Interviewer: What is the target?

Designer: A protein from Falsiruegeria mediterranea containing a transcriptional coactivator p15 (PC4) C-terminal domain. The site combines a strand near its N-terminus, nearby loops and one face of a helix.

Interviewer: The target sequence is: MSNEPFATITDGLIKAKIWKTSGPKGNFYSVDITRSFRDPSGQWKKAHSFSGAELLRVSNLAQRAYNMILEFKAQSGDDSD

The starting binder, a nanobody, is: QVQLVESGGGLVQAGDSLRLSCAASGRTDDYNVRAWFRQAPGKEREFVAAIITIFGTTYYADSVRGRFTISKDNAKNTVNLRMNSLKSEDTAIYYCAAPRLILDGDKLQFTDNLYWGQGTQVTVSS

The predicted pose of the binder on its target:
């Protein structure tokens, strides 16, 4: 089966992918943040390291992803209370 | 796993209005975007409008901005396109689509991994 992110937000070559897992207690969300780059052969690869200049973009994406997850939980009614 | 059924197409005169609807069924909770695309004879399928259903944020192609309005109704599985001030160049088959939510900055992005409806014909005569 295709394993696609529930949502993706991007800033240039930096992506935050939001994953949703449904369980008996509701939905669980996780996020991976990666950077795409071309290797010497010209092929696209992913990395988990960032330059100092990229860190504020990572921080922004993480905050945006967190806020989106709060909205996903609010709209889906997966609050355990 | 998502099924989309468009309705509301037809033959109208230039200047008229039409309302298209897109009813969704199946595993719709994983797809937070509804979009309308259109394809005129001999042309590529082009973006018309989209809504991020969970947020209510809307997007429009420049050619329809100010004339078309996308909205969801109270039933979360139905999305509408109200088309006002129709022109002959709006003649096309209109397709509903259900992509995953992908944002680059504030811009909605599309991939080929999405569901399509079968389309509804809109014909605008002078």
């Amino acid at each position: 089966m295709s394993n696609e992110p529930f949502a993706t937000i991007t800033d240039g070559l930096i992506k935050a992918k939001i994953w949703k897992t449904s369980g008996p207690k509701g939905n669980f969300y996780s996020v991976d943040i990666t950077r795409s780059f071309r290797d010497p052969s010209g092929q696209w690869k992913k990395a988990h390291s960032f330059s100092g200049a990229e860190l504020l973009r990572v921080s922004n994406l993480a905050q945006r992803a967190y806020n989106m997850i709060l909205e996903f939980k609010a709209q889906s009614g997966d609050d355990s209370d | 796993q998502v099924q989309l059924v468009e309705s509301g197409g037809g033959l109208v005169q230039a200047g008229d209005s039409l309302r298209l609807s897109c009813a969704a069924s199946g595993r719709t909770d994983d797809y937070n975007v509804r979009a309308w695309f259109r394809q005129a004879p001999g042309k590529e399928r082009e973006f018309v409008a989209a809504i991020i259903t969970i947020f209510g944020t809307t997007y429009y192609a420049d050619s329809v901005r100010g004339r078309f309005t996308i909205s969801k109704d109270n039933a979360k599985n139905t999305v509408n396109l109200r088309m006002n001030s129709l022109k002959s160049e709006d003649t096309a088959i209109y397709y509903c689509a259900a992509p995953r939510l992908i944002l680059d900055g504030d811009k909605l992005q599309f991939t080929d991994n999405l569901y399509w409806g079968q389309g509804t014909q809109v014909t605008v005569s002078s």

How do they meet?

Designer: The binder's CDR3 pairs backbone to backbone with target Thr8 and Thr10, CDR2 rests on the helix, and CDR1 reaches target Lys20. Numbering is sequential along each chain, without an antibody scheme. Every structure and binding effect here is computed rather than measured. Each mutant is compared with the baseline, the best design so far.

Interviewer: What's the binder mutation Gly105Tyr likely to do to binding?

Designer: Likely diminish it greatly. In CDR3, Gly105 hydrogen-bonds through its backbone to target Thr10 and Arg64. The mutant has no reliable modelled placement, perhaps because this spot leaves no room for a side chain.

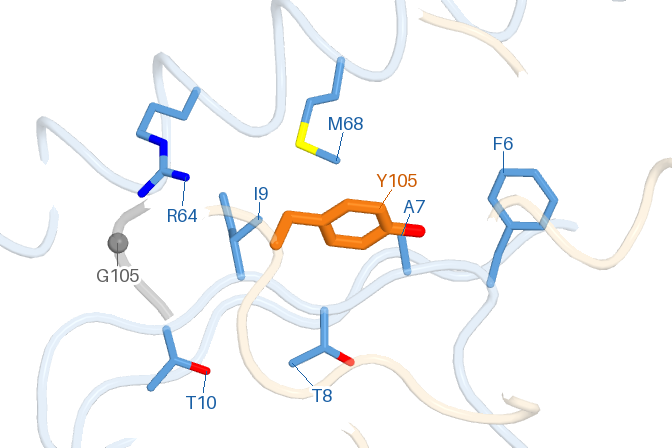
Gly105Tyr overlaid on the baseline pose near target Thr10 and Arg64, with the old side chain gray, the new one orange and target residues blue. Only one of the repeated predictions is pictured each time, with dashes for its possible hydrogen bonds; the discussion ignores those that don't recur across predictions.

Interviewer: Is the interaction likely to be reinforced by Phe55Leu?

Designer: No, likely undermined. This CDR2 phenylalanine lies against target Met68 and Glu71. Leucine keeps Glu71 and reaches Phe72 but loses Met68, while binder Leu103 loses target Ile9. The broad ring may cover the helix better.

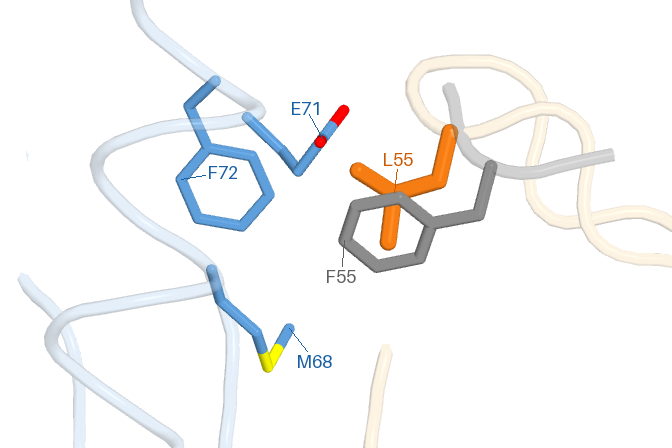
Phe55Leu beside target Met68, Glu71 and Phe72.

Interviewer: Your verdict on Phe55Val, Leu101Trp and Gly105Gln together: help, hindrance or neither?

Designer: A large predicted hindrance. Leu101, in CDR3, normally nestles against target Ala7 and Met68 and bonds to Thr8's backbone. With three contacting residues changed, no dependable complex emerges, and the blame can't be divided.

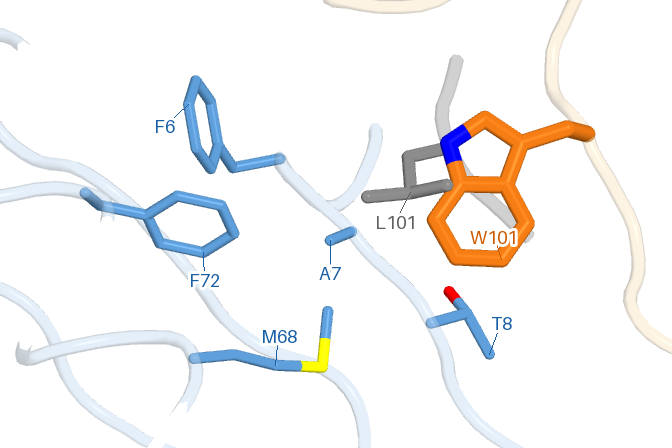
Leu101Trp overlaid on the baseline pose near target Ala7, Thr8 and Met68.

Interviewer: Consider Leu101Gln, Asp104Glu and Gly105Arg. Do they raise, lower or preserve binding?

Designer: They lower predicted binding sharply, leaving the pose uncertain. CDR3's Asp104 only grazes target Thr10 and Gly12. Putting polar glutamine against greasy Met68 could hurt, as could replacing the glycine, but neither is isolated here.

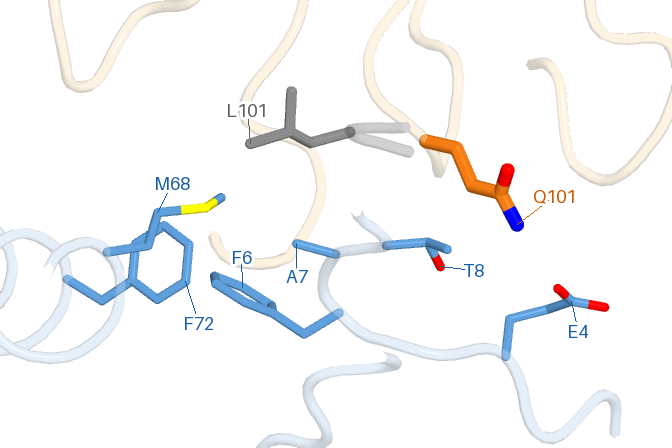
Leu101Gln overlaid on the baseline pose near target Ala7, Met68 and Phe72.

Interviewer: True or false: with Leu103Ile, the binder no longer binds as well as the baseline.

Designer: True, it's predicted to bind less well. This CDR3 residue keeps its backbone bonds to target Thr8 and Thr10 but stops packing against Ile9. Isoleucine branches closer to the backbone, so shape seems to matter even at equal size.

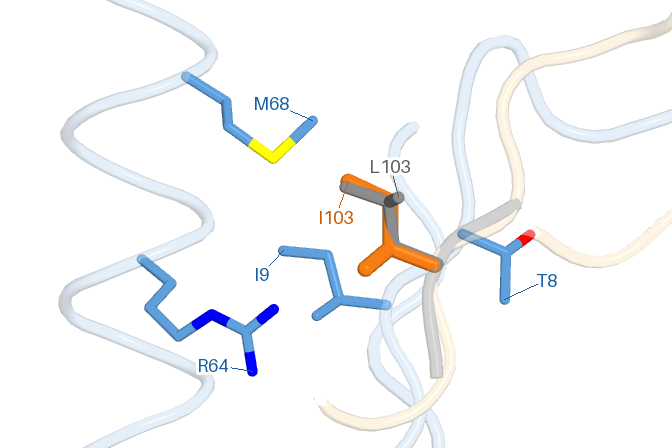
Leu103Ile beside target Thr8 and Ile9.

Interviewer: Explain what Leu101Pro does to binding.

Designer: It severely impairs predicted binding, and no convincing pose remains. Proline lacks a backbone amide hydrogen and restricts the chain, which probably disrupts pairing with target Thr8. It also removes the leucine that reaches Ala7 and Met68.

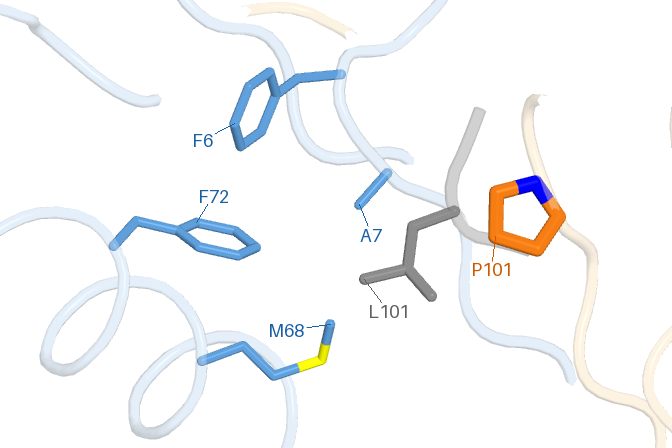
Leu101Pro overlaid on the baseline pose near target Ala7 and Met68.

Interviewer: What's Leu103Phe likely to do?

Designer: Likely diminish binding greatly. Yet the backbone bonds and the contact with target Ile9 survive, the ring adds Met68, and binder Leu101 gains target Phe72. The contacts don't explain this loss.

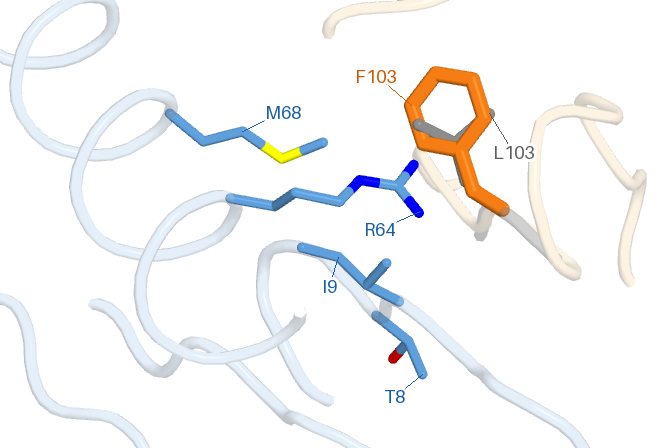
Leu103Phe beside target Ile9 and Met68.

Interviewer: Are Asn32Tyr, Ile54Phe and Leu101Phe together likely to reinforce the interaction?

Designer: No, likely badly undermined. Asn32, in CDR1, just brushes target Phe6 and Phe72, while CDR2's Ile54 sits against Glu71, Phe72 and Gln75. The mutant can't be placed with confidence. Three new rings may crowd the interface.

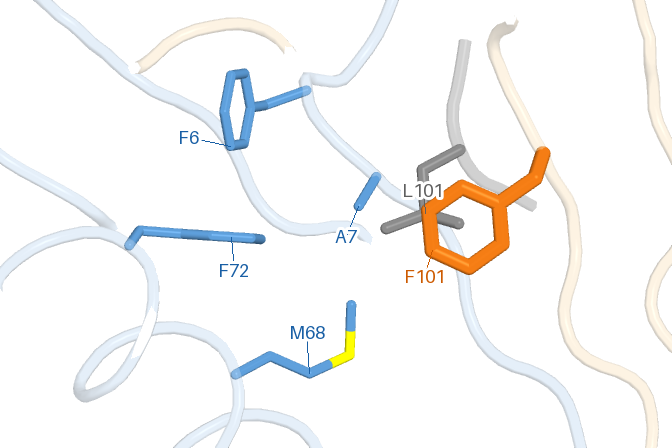
Leu101Phe near target Phe6, Ala7, Met68 and Phe72.

Interviewer: And your verdict on Asn32Ile: help, hindrance or neither?

Designer: A predicted help. Where asparagine scarcely meets target Phe6 and Phe72, isoleucine packs against both, and a nonpolar side chain plausibly suits those rings better. Binder Asp29 also gains a backbone hydrogen bond to target Lys20. This mutant becomes the baseline.

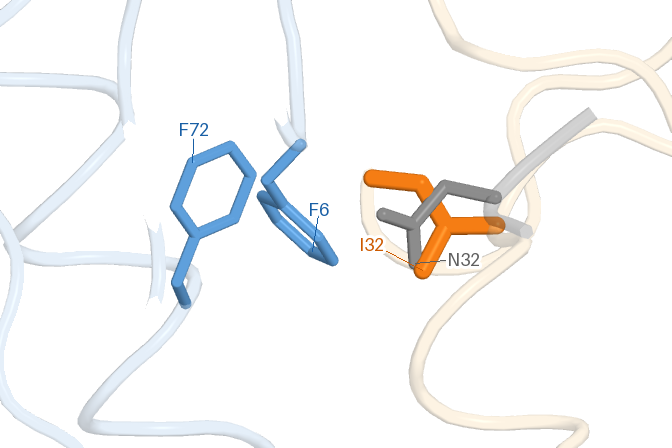
Asn32Ile beside target Phe6 and Phe72.

Interviewer: Consider Asp29Thr, Phe55Ile and Asp104Ala. Do they raise, lower or preserve binding?

Designer: They lower it, in the prediction. Thr29 keeps CDR1's bond to target Lys20, and Ala104 stays marginal. Ile55 holds Glu71 but loses Met68, and CDR3's Asn113 stops packing against target Glu4. Losing Met68 echoes Phe55Leu, though the cause isn't isolated.

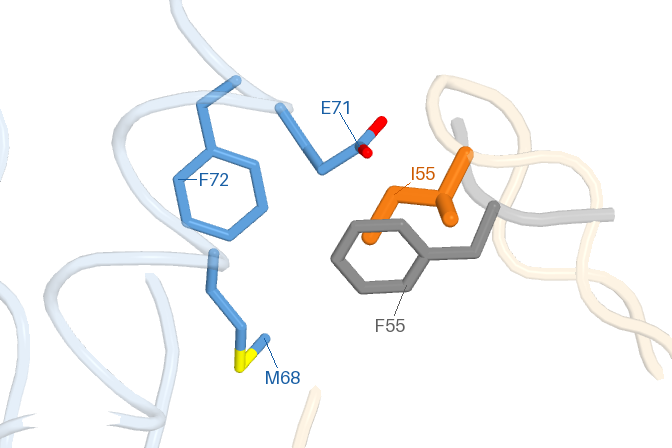
Phe55Ile beside target Met68, Glu71 and Phe72.

Interviewer: True or false: with Ile32Val, Ile52Leu and Gln109Leu, the binder no longer binds as well as the baseline.

Designer: True, predicted binding is weaker. The shorter Val32 keeps target Phe6 but loses Phe72, although binder Phe55 picks that ring up. Positions 52 in CDR2 and 109 in CDR3 make no lasting target contact before or after. Valine is the natural suspect, but indirect effects remain possible.

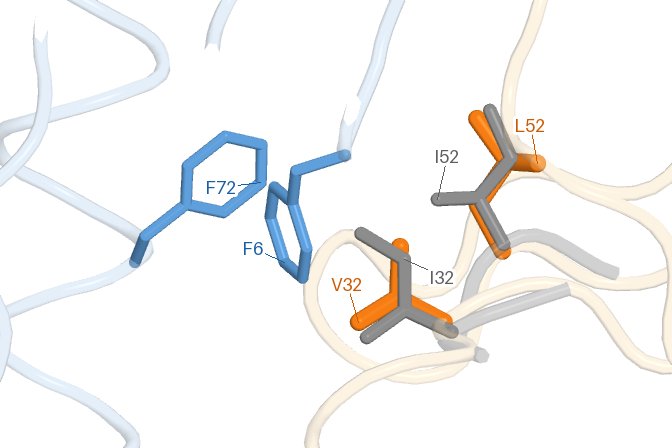
Ile32Val and Ile52Leu, shown with target Phe6 and Phe72.

Interviewer: Explain what Asp29Ser does to binding.

Designer: It leaves predicted binding about unchanged. The bond to target Lys20 uses the binder's backbone, so serine makes it too. The baseline keeps aspartate.

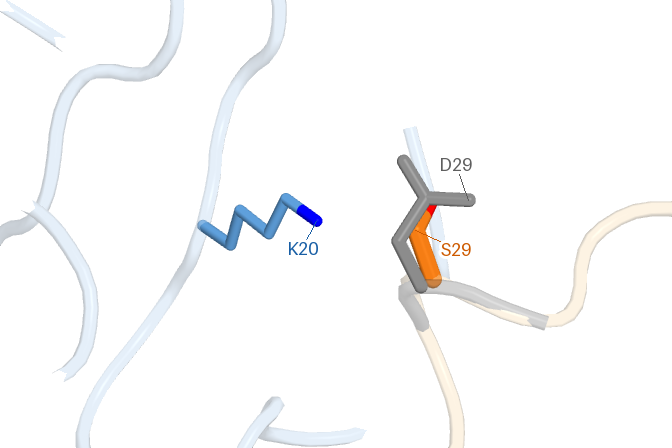
Asp29Ser beside target Lys20.

Interviewer: What are Arg100Lys, Leu103Tyr and Asp104Val likely to do?

Designer: Likely diminish binding greatly, with no trustworthy pose. CDR3's Arg100 only skims target Ser2, Glu4, Pro5 and Phe6 in the baseline. A ring at 103 fares badly on its own, so tyrosine may contribute, but all three change together.

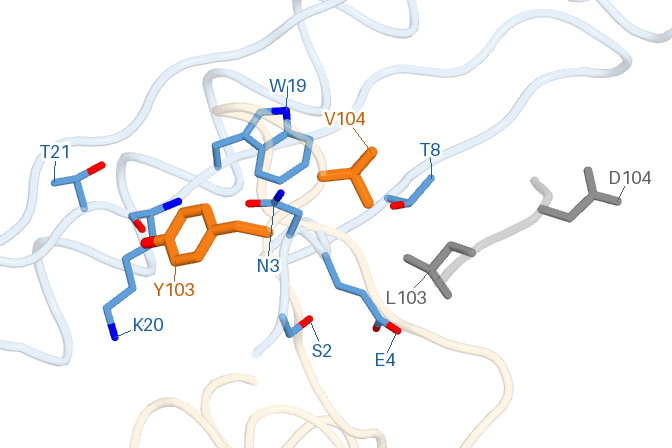
Leu103Tyr and Asp104Val overlaid on the baseline pose, with target Glu4, Thr8, Trp19 and Lys20.

Interviewer: Is the interaction likely to be reinforced by Phe55Val, Leu103Gln and Gly105Asp?

Designer: No, likely heavily undermined, and the placement is again unresolved. The mutant shrinks the side chain at target Met68, puts a polar one by Ile9 and replaces the glycine by Thr10. Any of these could be responsible.

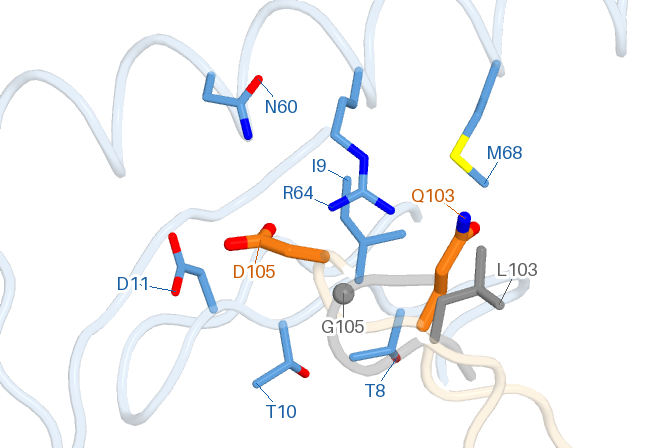
Leu103Gln and Gly105Asp overlaid on the baseline pose near target Ile9, Thr10 and Arg64.

Interviewer: What's your verdict on Asp29Ser, Ile54Val and Pro99Ala: help, hindrance or neither?

Designer: A help, by prediction. Val54 keeps target Phe72 and Gln75 and regains Glu71, which Ile54 no longer packs against in this baseline. Binder Phe55 adds target Phe72, and Arg100 now packs against Glu4 and forms a salt bridge with it. Ser29 loses the Lys20 bond.

Position 99, in CDR3, has no consistent target contact either way, but removing proline might let neighbouring Arg100 settle. Asp29Ser alone looks neutral, and the other two can't be separated. All three enter the baseline.

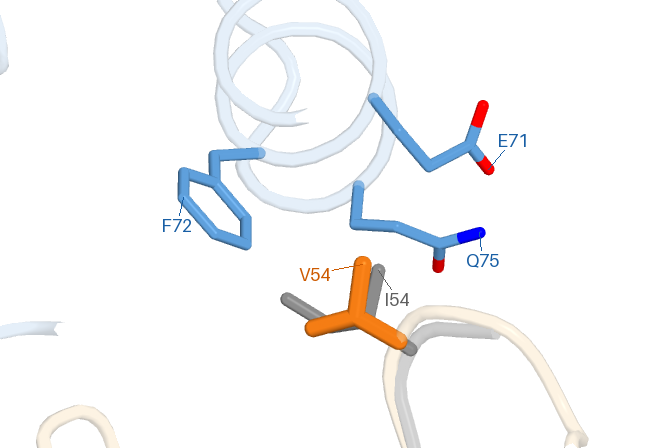
Ile54Val beside target Glu71, Phe72 and Gln75.

Interviewer: Consider Asp30Gly. Does it raise, lower or preserve binding?

Designer: It lowers predicted binding. CDR1's Asp30 forms a salt bridge with target Lys20, whereas glycine merely grazes Phe6. The lost charge pair is the likely reason, so aspartate stays.

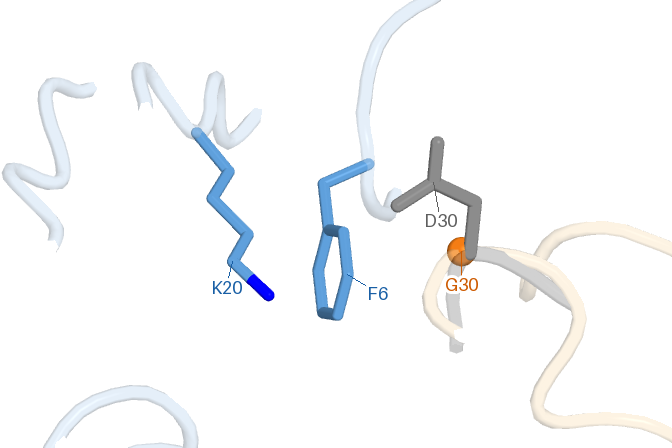
Asp30Gly near target Phe6 and Lys20.

Interviewer: Which design comes out best?

Designer: The one carrying Asp29Ser, Asn32Ile, Ile54Val and Pro99Ala. It has a confidently modelled interface and is predicted to bind far better than the start.

Its sequence is: QVQLVESGGGLVQAGDSLRLSCAASGRTSDYIVRAWFRQAPGKEREFVAAIITVFGTTYYADSVRGRFTISKDNAKNTVNLRMNSLKSEDTAIYYCAAARLILDGDKLQFTDNLYWGQGTQVTVSS

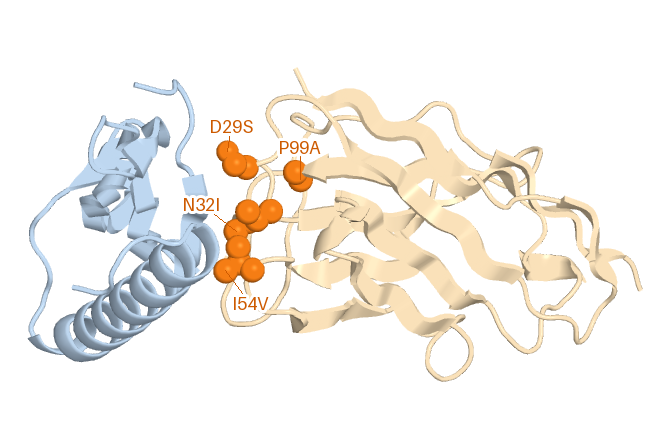
The whole final complex, with the target pale blue, the binder pale orange and side chains that differ from the start as orange spheres.

Interviewer: What does this target want from a binder?

Designer: The predictions favor a CDR3 that pairs with target Thr8 and Thr10, using Leu101 against Ala7, Leu103 against Ile9 and glycine at 105. They favor nonpolar cover for the target's Phe6 and helix: isoleucine at binder position 32, phenylalanine at 55 and, less certainly, valine at 54 alongside alanine at 99. Charges pair up at the edges, binder Asp30 with target Lys20 and binder Arg100 with target Glu4.

They argue against proline at 101, isoleucine or a ring at 103, a smaller side chain at 55 and losing the acid at 30. Every mutant replacing Leu101 or Gly105 also fares far worse, though most carry other mutations too.